# Side-chain swaps in a minibinder against a variable surface protein

The target was a variable surface protein from Aconoidasida, or possibly one domain of it.

Target sequence: MIIKTYNFHFIKKNYAHKFASPDCPNLINIKKVIYEKLKPICFHIKQDYTMGHHVHDMHFYGILCSPLFENKSYKDMNTIVEKLMSEINLAGRVKLHCQPPSRFNKMKKHVRWRWNLEK

Starting binder sequence: SEELYDELEYLYELAQTNLFELAFMKVDGDASEEELERMKRRVMRLIRRAERYARRHGFDDALEAIEELKKKLASV

Backbone model:
């Protein structure tokens, strides 16, 4: 637990000592649109610094479970998300693993460790 | 030492992200056994890269988190 907390915070701790916490307007917009349009039962997203060479507020990676995804193919779910991201000028910058609730239970333990939700 | 922490975080997040992709590939069910095995080897390589970096630079507190990644990979 302390090691997981250390990994989760040790880059942010260093930034807090050197730089003011940066704004994330694109991340805020993504969250707003996803919550408004898709009513998710699970939505976790973070910046993907591995894609952007440590560029802030540029690339995003996450998992999204919405009741609206039930009975849709992965192609259809991804098309819905990409259209919403295009409408806020973030096409190609947001990678979400989409799941309907009926399949999401298989992912719960992986989501917990990936987003450090375990106690 | 800030630059060293940034590199360790990069290596750790790269391993963790690819491990999550592997977990997703298994749940999705579209990947072949050969594709899954290649991805397992890739994830292990990334984990060991992060581990060696942490040992080289004395980040012993990160080693427990890295061992948790190994355990997760074994359970995928």
């Amino acid at each position: 637990m302390i090691i997981k907390t250390y990994n989760f915070h040790f880059i942010k701790k260093n930034y807090a000592h050197k730089f003011a916490s940066p704004d994330c307007p694109n991340l805020i917009n993504i969250k707003k649109v996803i919550y408004e349009k898709l009513k998710p039962i699970c939505f976790h997203i973070k910046q993907d610094y591995t894609m952007g060479h440590h560029v802030h507020d540029m690339h995003f990676y996450g998992i999204l479970c919405s009741p609206l995804f039930e009975n849709k193919s992965y192609k259809d779910m991804n098309t819905i998300v990409e259209k919403l991201m295009s409408e806020i000028n973030l096409a190609g910058r947001v990678k979400l693993h989409c799941q309907p609730p009926s399949r999401f239970n298989k992912m719960k333990k992986h989501v917990r460790w990936r987003w450090n939700l375990e106690k | 030492s800030e630059e060293l922490y940034d590199e360790l975080e990069y290596l750790y997040e790269l391993a963790q992200t690819n491990l999550f992709e592997l977990a997703f590939m298994k749940v999705d069910g579209d990947a072949s056994e050969e594709e899954l095995e290649r991805m397992k080897r890739r994830v292990m390589r990334l984990i060991r890269r992060a581990e060696r970096y942490a040992r080289r630079h004395g980040f012993d507190d990160a080693l427990e988190a890295i061992e948790e990644l190994k355990k997760k990979l074994a359970s995928v």

Every statement about binding came from a predicted interface score, and the structures too were computed rather than measured.

## The far end of helix 1 and the tail of helix 3

The first variant swapped V to M at position 27, in the binder's first helix, and was predicted to bind far more weakly than the starting design. V27 had rested against target K106 and M107, whereas the variant could not be placed on the target with confidence. Methionine is also nonpolar, so its greater length and flexibility may have been the trouble.

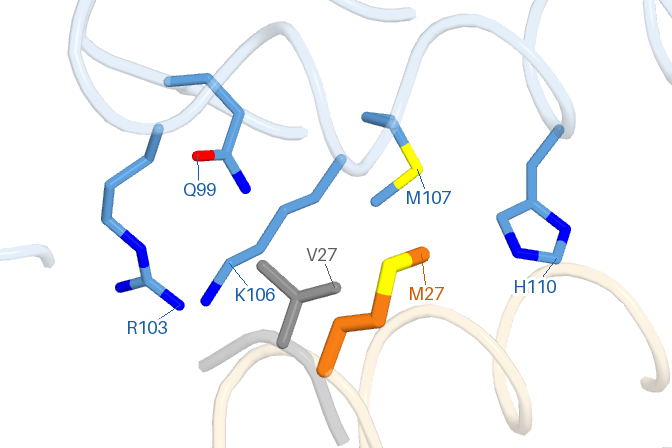
V to M at position 27, with the old side chain in gray, the new one in orange, and target residues including K106 and M107 in blue. The close-ups each come from a single predicted structure, whose polar contacts are dashed; the text goes by what most predictions agree on, which may be fewer bonds.

Swapping S to E at position 75, near the end of helix 3, was predicted to be harmless. Neither side chain kept up a contact with the target, which probably explained why the added charge mattered so little. With nothing gained, the starting design remained the best design so far.

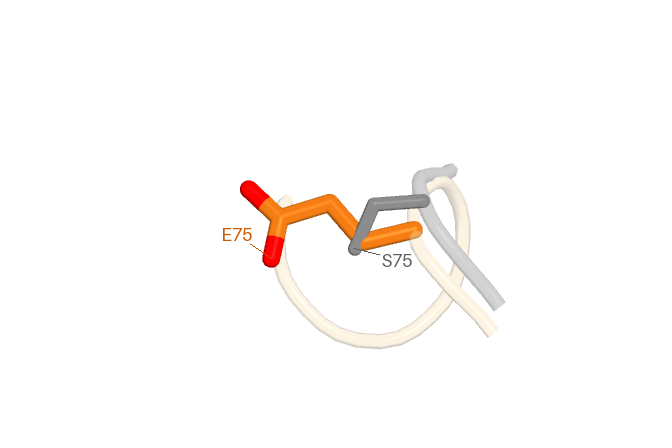
S to E at position 75, with no target residue near enough to be drawn.

With V to D at position 27, the design was expected to be a much weaker binder. No reliable bound arrangement emerged. Although a carboxylate might in principle pair with target K106, valine's contact with that residue and M107 had been one of packing, and a charged group was probably costly to shield from water there.

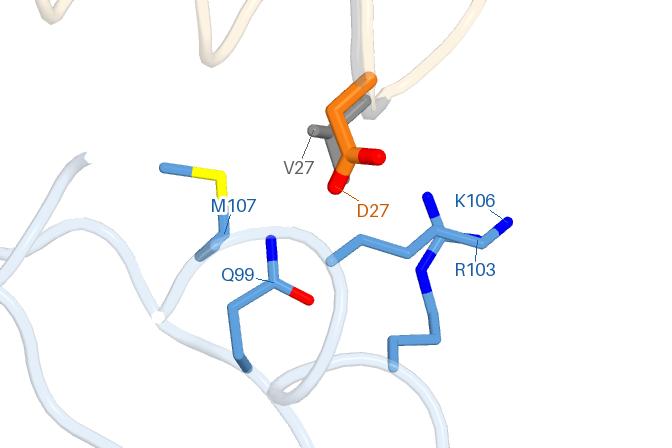
V to D at position 27, laid onto the earlier design's pose beside target R103, K106 and M107.

The swap of A to G at position 23 was predicted to be very harmful. The alanine methyl group had lain against target H110, and without it the binder's placement became uncertain. Glycine both removes that small packing surface and tends to loosen a helix, and either effect could have contributed.

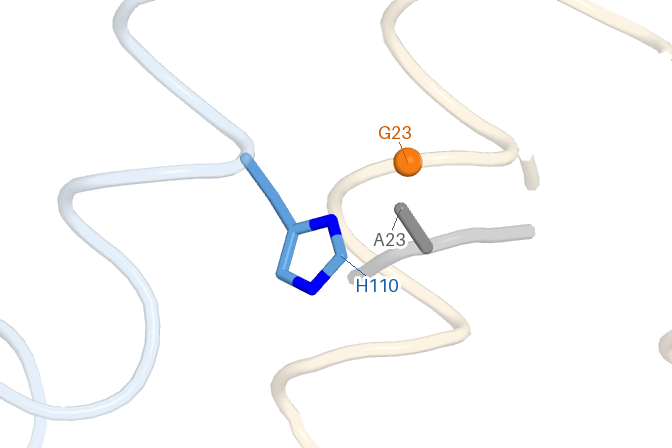
A to G at position 23, next to target H110.

A variant carrying V to T at position 27 was inferior by the score and was set aside. Threonine, close to valine in shape, still lay against target K106 and M107. Elsewhere, binder F20 lost touch with target I63, while binder Y5 and E9 picked up target I11 and F8, respectively. The penalty was milder than with methionine or aspartate, suggesting that the shape suited the site but a hydroxyl was a poor substitute for a methyl group.

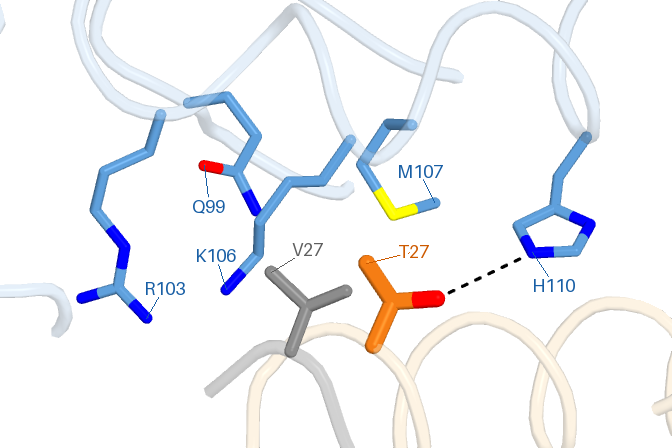
V to T at position 27, with target K106, M107 and H110.

## The middle of helix 1 and the neighbouring face of helix 3

The variant with E to D at position 21 was predicted to bind more tightly, and it became the best design so far. E21 had made a hydrogen bond to target H97. D21 kept that bond, added another to target Y61 and formed a salt bridge with target K95. Aspartate carries the same charge on a shorter, less flexible arm, which apparently put the carboxylate where these partners could share it. Farther along the helix, binder Y5 gained packing with target I11, and binder E9 met target F8 and paired with K12. The variants that followed all started from a design with D21.

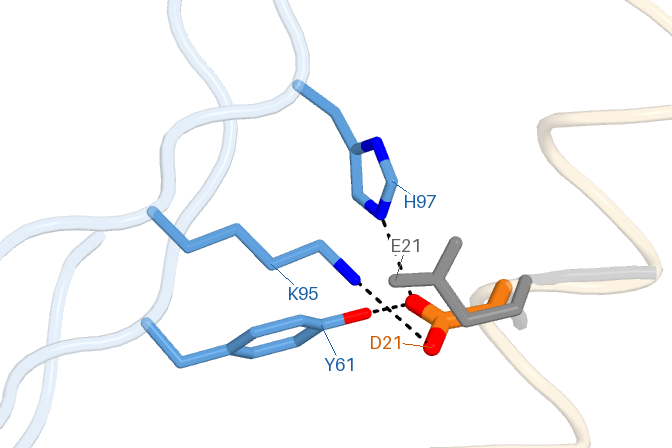
E to D at position 21, among target Y61, K95 and H97.

Changing K to L at position 72, in helix 3, left predicted binding about the same. The lysine had hydrogen-bonded to target H110 and leaned on W113. Leucine gave up the hydrogen bond, stayed on W113 and reached target I3, while binder D61 gained a hydrogen bond to target Y6. Gains and losses may have cancelled, and K72 was retained.

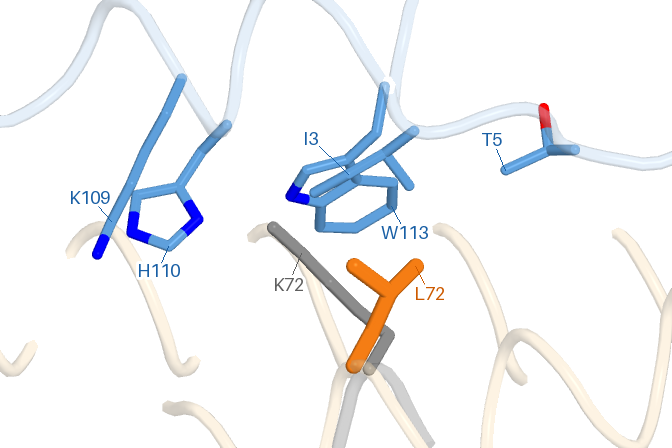
K to L at position 72, near target I3, H110 and W113.

The swap of F to L at position 20 gave what was expected to be a far weaker binder. The phenyl ring had been nested among target Y61, I63, H97, M107, H110, V111, W113, R114 and W115. With leucine, no convincing complex was obtained. Hydrophobicity alone seemed insufficient in this ring-rich pocket, which probably called for a broad, flat side chain.

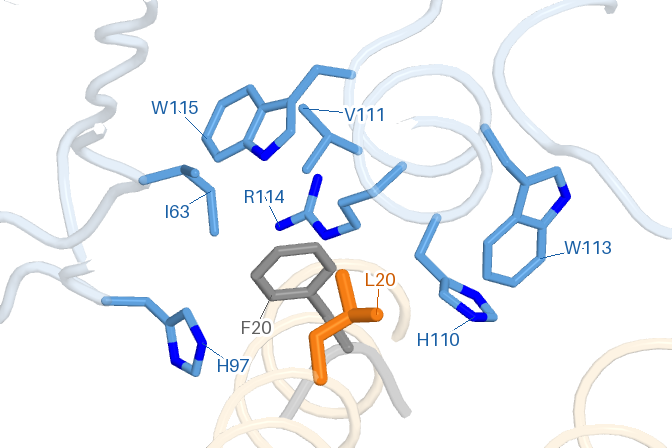
F to L at position 20, with target I63, H97, H110 and W113.

Going from F to Y at position 20 was predicted to be severely harmful. Tyrosine kept the ring that had filled the pocket, yet the binder had no dependable docked position. The only chemical difference was a hydroxyl at the ring's tip, so the pocket may have lacked either room or a hydrogen-bond partner for it.

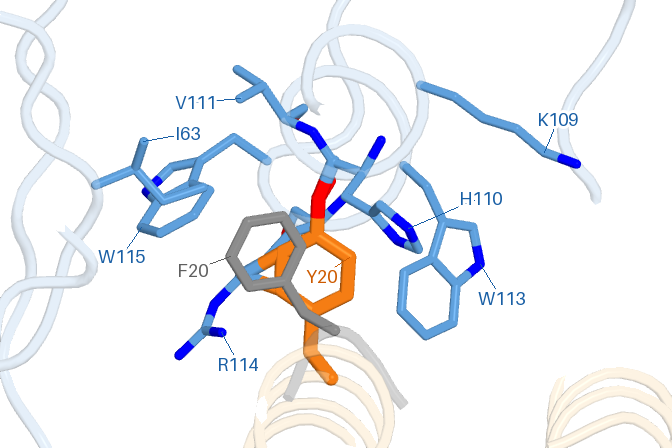
F to Y at position 20, with target I63, V111, W113 and W115.

A swap of K to W at position 72 was neutral by the score and was not kept. Like lysine, tryptophan hydrogen-bonded to target H110 and touched W113, and it also packed against H110 and R114. Binder T17 and S75 gained backbone hydrogen bonds to target Y61 and K109, respectively. However, binder Q16 and L19 came away from target W113, and binder Y12 lost its bond to the backbone of target Y6. The large ring seemed to redistribute contacts without improving the overall fit.

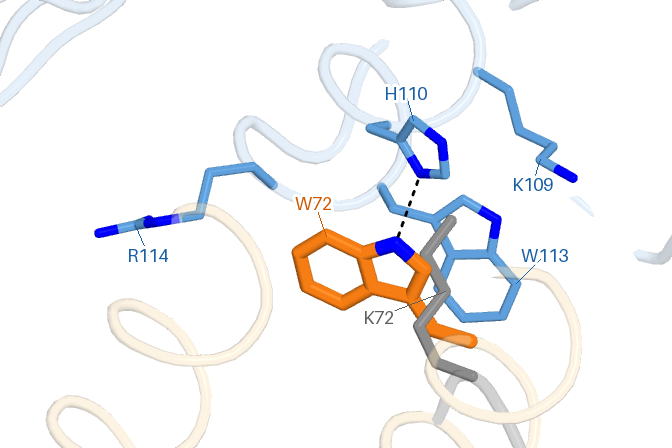
K to W at position 72, beside target K109, H110, W113 and R114.

With S in place of the ring, the swap of F to S at position 20 was predicted to make binding much weaker. Serine formed hydrogen bonds to target Y61 and H110, but phenylalanine's extensive packing was gone. Binder L69 gained contact with target W113, while binder Y5, E9 and Y12 lost their respective links to target Y15, K12 and Y6. The new polar bonds apparently could not pay for a largely empty pocket.

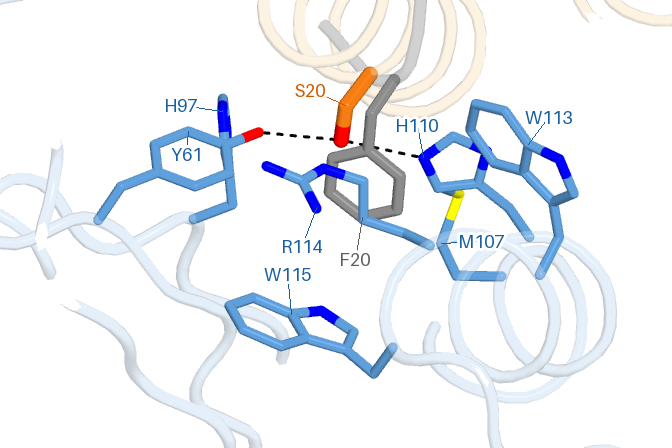
F to S at position 20, with target Y61, H97, H110 and W113.

The variant with F to R at position 20 was far inferior by the score. Its position on the target was too uncertain for contacts to be read. Arginine offers bulk and a flat end group, but it would probably have brought a positive charge into the pocket, close to target R114. F20 stayed in the best design so far.

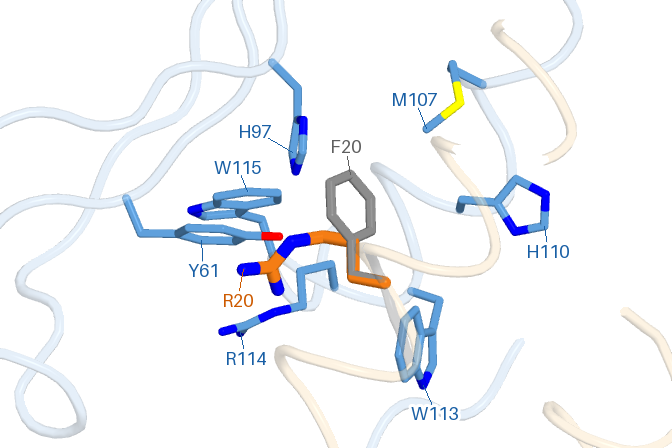
F to R at position 20, laid onto the earlier design's pose among target Y61, H97, W113 and R114.

Swapping D to L at position 21 was predicted to be highly harmful. Aspartate had linked target Y61, K95 and H97, and the leucine variant yielded no trustworthy binding geometry. Leucine branches much as aspartate does, but its side chain can form neither hydrogen bonds nor salt bridges. This site therefore appeared to need polar chemistry, despite lying right beside the binder's hydrophobic F20.

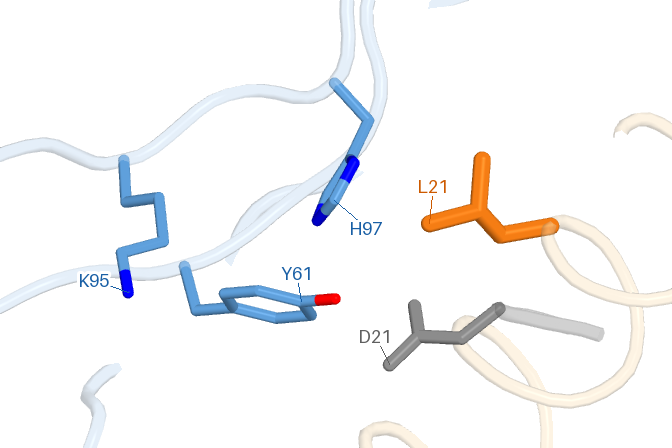
D to L at position 21, among target Y61, K95 and H97.

## The flanks of the interface

After a swap of L to Y at position 8, early in helix 1, the design was predicted to bind far more weakly. L8 had packed against target F8 in the best design so far, but the variant could not be positioned reliably. An aromatic neighbour did not guarantee a useful ring pairing. Tyrosine may have been too large or too polar, though the old contact alone did not explain so large a loss.

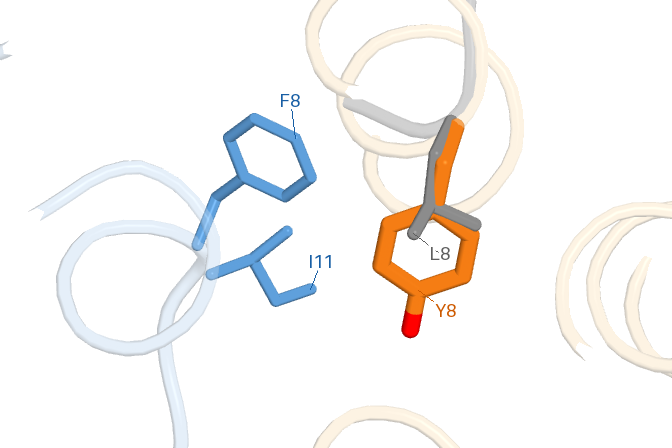
L to Y at position 8, laid onto the earlier design's pose near target F8 and I11.

The variant bearing F to Y at position 24 was expected to be a much weaker binder. F24, a helical turn beyond F20, had lain against target H97, Q99 and M107. With tyrosine, the bound arrangement was left in doubt. Histidine and glutamine can both partner a hydroxyl, but only at a suitable distance and angle, which this site perhaps could not offer.

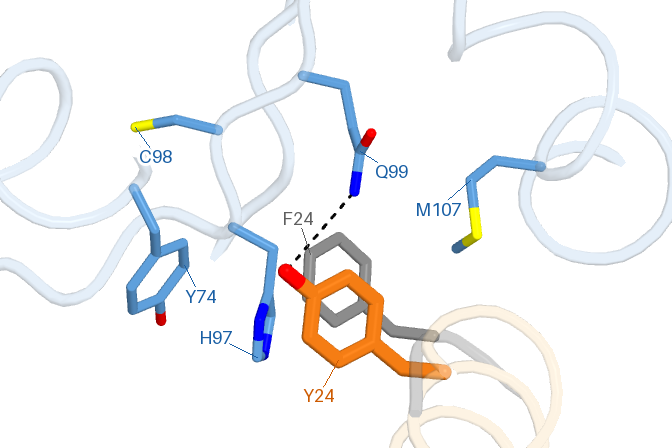
F to Y at position 24, with target Y74, H97, Q99 and M107.

Changing E to I at position 64, in helix 3, was predicted to be harmless but brought no gain, so it was not carried forward. Glutamate had packed against target Y6 and hydrogen-bonded to it, whereas isoleucine only grazed target I3. Binder Y12 and A65 also lost their contacts with target Y6, and binder E9 left target F8. These losses came at no evident cost, suggesting that the contacts around target Y6 contributed little.

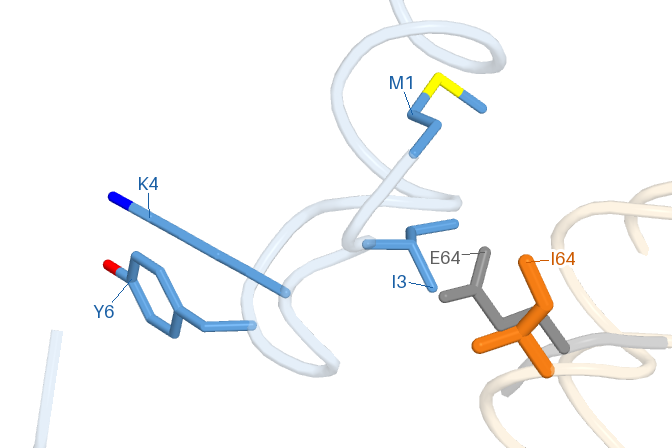
E to I at position 64, near target M1, I3, K4 and Y6.

The swap of D to Q at position 28, at the far end of helix 1, was predicted to be helpful, and this variant became the best design so far. D28 had formed a salt bridge with target R103 in the starting design, but in the D21 design only its backbone hydrogen bond to R103 remained. Glutamine preserved that bond and added packing against target Y74. The longer, neutral side chain plausibly reached the tyrosine ring more easily, while giving up a charge that no longer had a steady partner.

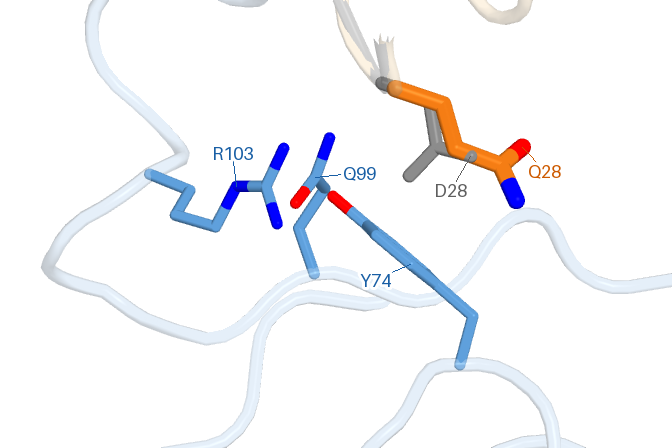
D to Q at position 28, beside target Y74, Q99 and R103.

Made on the design with D21 and Q28, a swap of V to F at position 27 was far inferior by the score and was dropped. Phenylalanine kept valine's contacts with target K106 and M107 and extended to Q99 and R103. Meanwhile, binder F20 lost target I63, binder F24 lost target M107, and binder Q28 lost its backbone hydrogen bond to target R103. The bulky ring probably wedged this end of the helix away from the target, gaining contacts at its neighbours' expense.

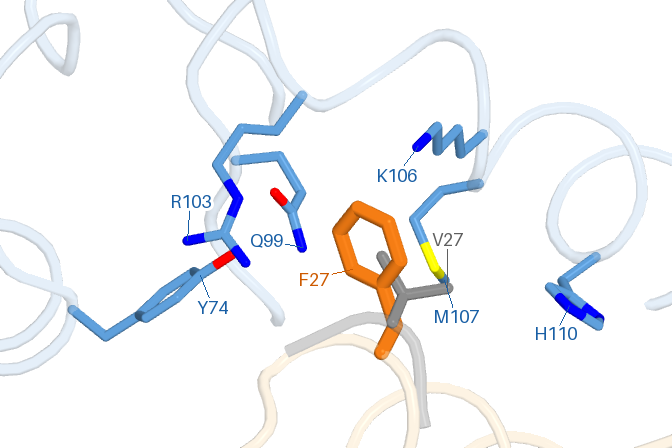
V to F at position 27, with target Q99, R103, K106 and M107.

## The interface as a whole

The best design overall combined E to D at position 21 with D to Q at position 28. It was predicted to bind far more tightly than the starting design, and its interface was modelled with confidence.

Final binder sequence: SEELYDELEYLYELAQTNLFDLAFMKVQGDASEEELERMKRRVMRLIRRAERYARRHGFDDALEAIEELKKKLASV

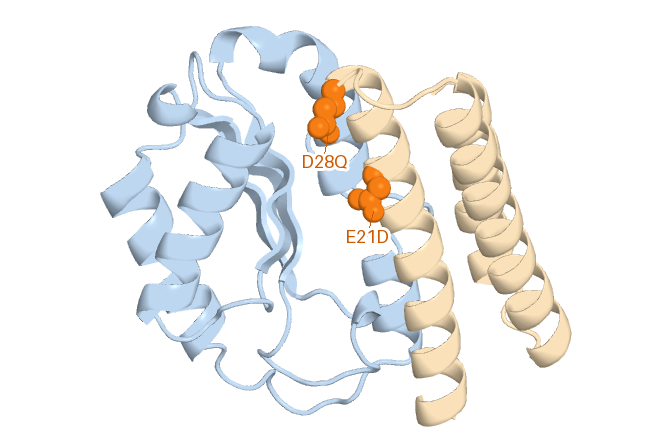
The whole final complex, with the target in pale blue, the binder in pale orange, and the changed side chains D21 and Q28 as orange spheres.

The predictions favored a binder that presented a closely fitted face of helix 1. Its centre was phenylalanine at position 20, in the pocket around target Y61, I63, H97, H110 and W113, where every replacement tried did much worse. It was supported by alanine at 23 against target H110, phenylalanine at 24 against target H97, Q99 and M107, and a compact, nonpolar valine at 27 against target K106 and M107. Toward the other end of the helix, leucine at 8 suited target F8 much better than tyrosine did.

Among polar side chains, the predictions favored a short acid at position 21 to engage target Y61, K95 and H97, and glutamine at 28 to meet target Y74. Binder E13, Q16 and T17 also made polar contacts with target R114, but their importance was not tested. Positions 64, 72 and 75 in helix 3 tolerated the swaps tried without any predicted benefit.

The changes to avoid, by these predictions, were a hydroxyl on either interface phenylalanine, a smaller or charged residue at 20, a nonpolar residue such as leucine at 21, glycine at 23, and added bulk or polarity at 27.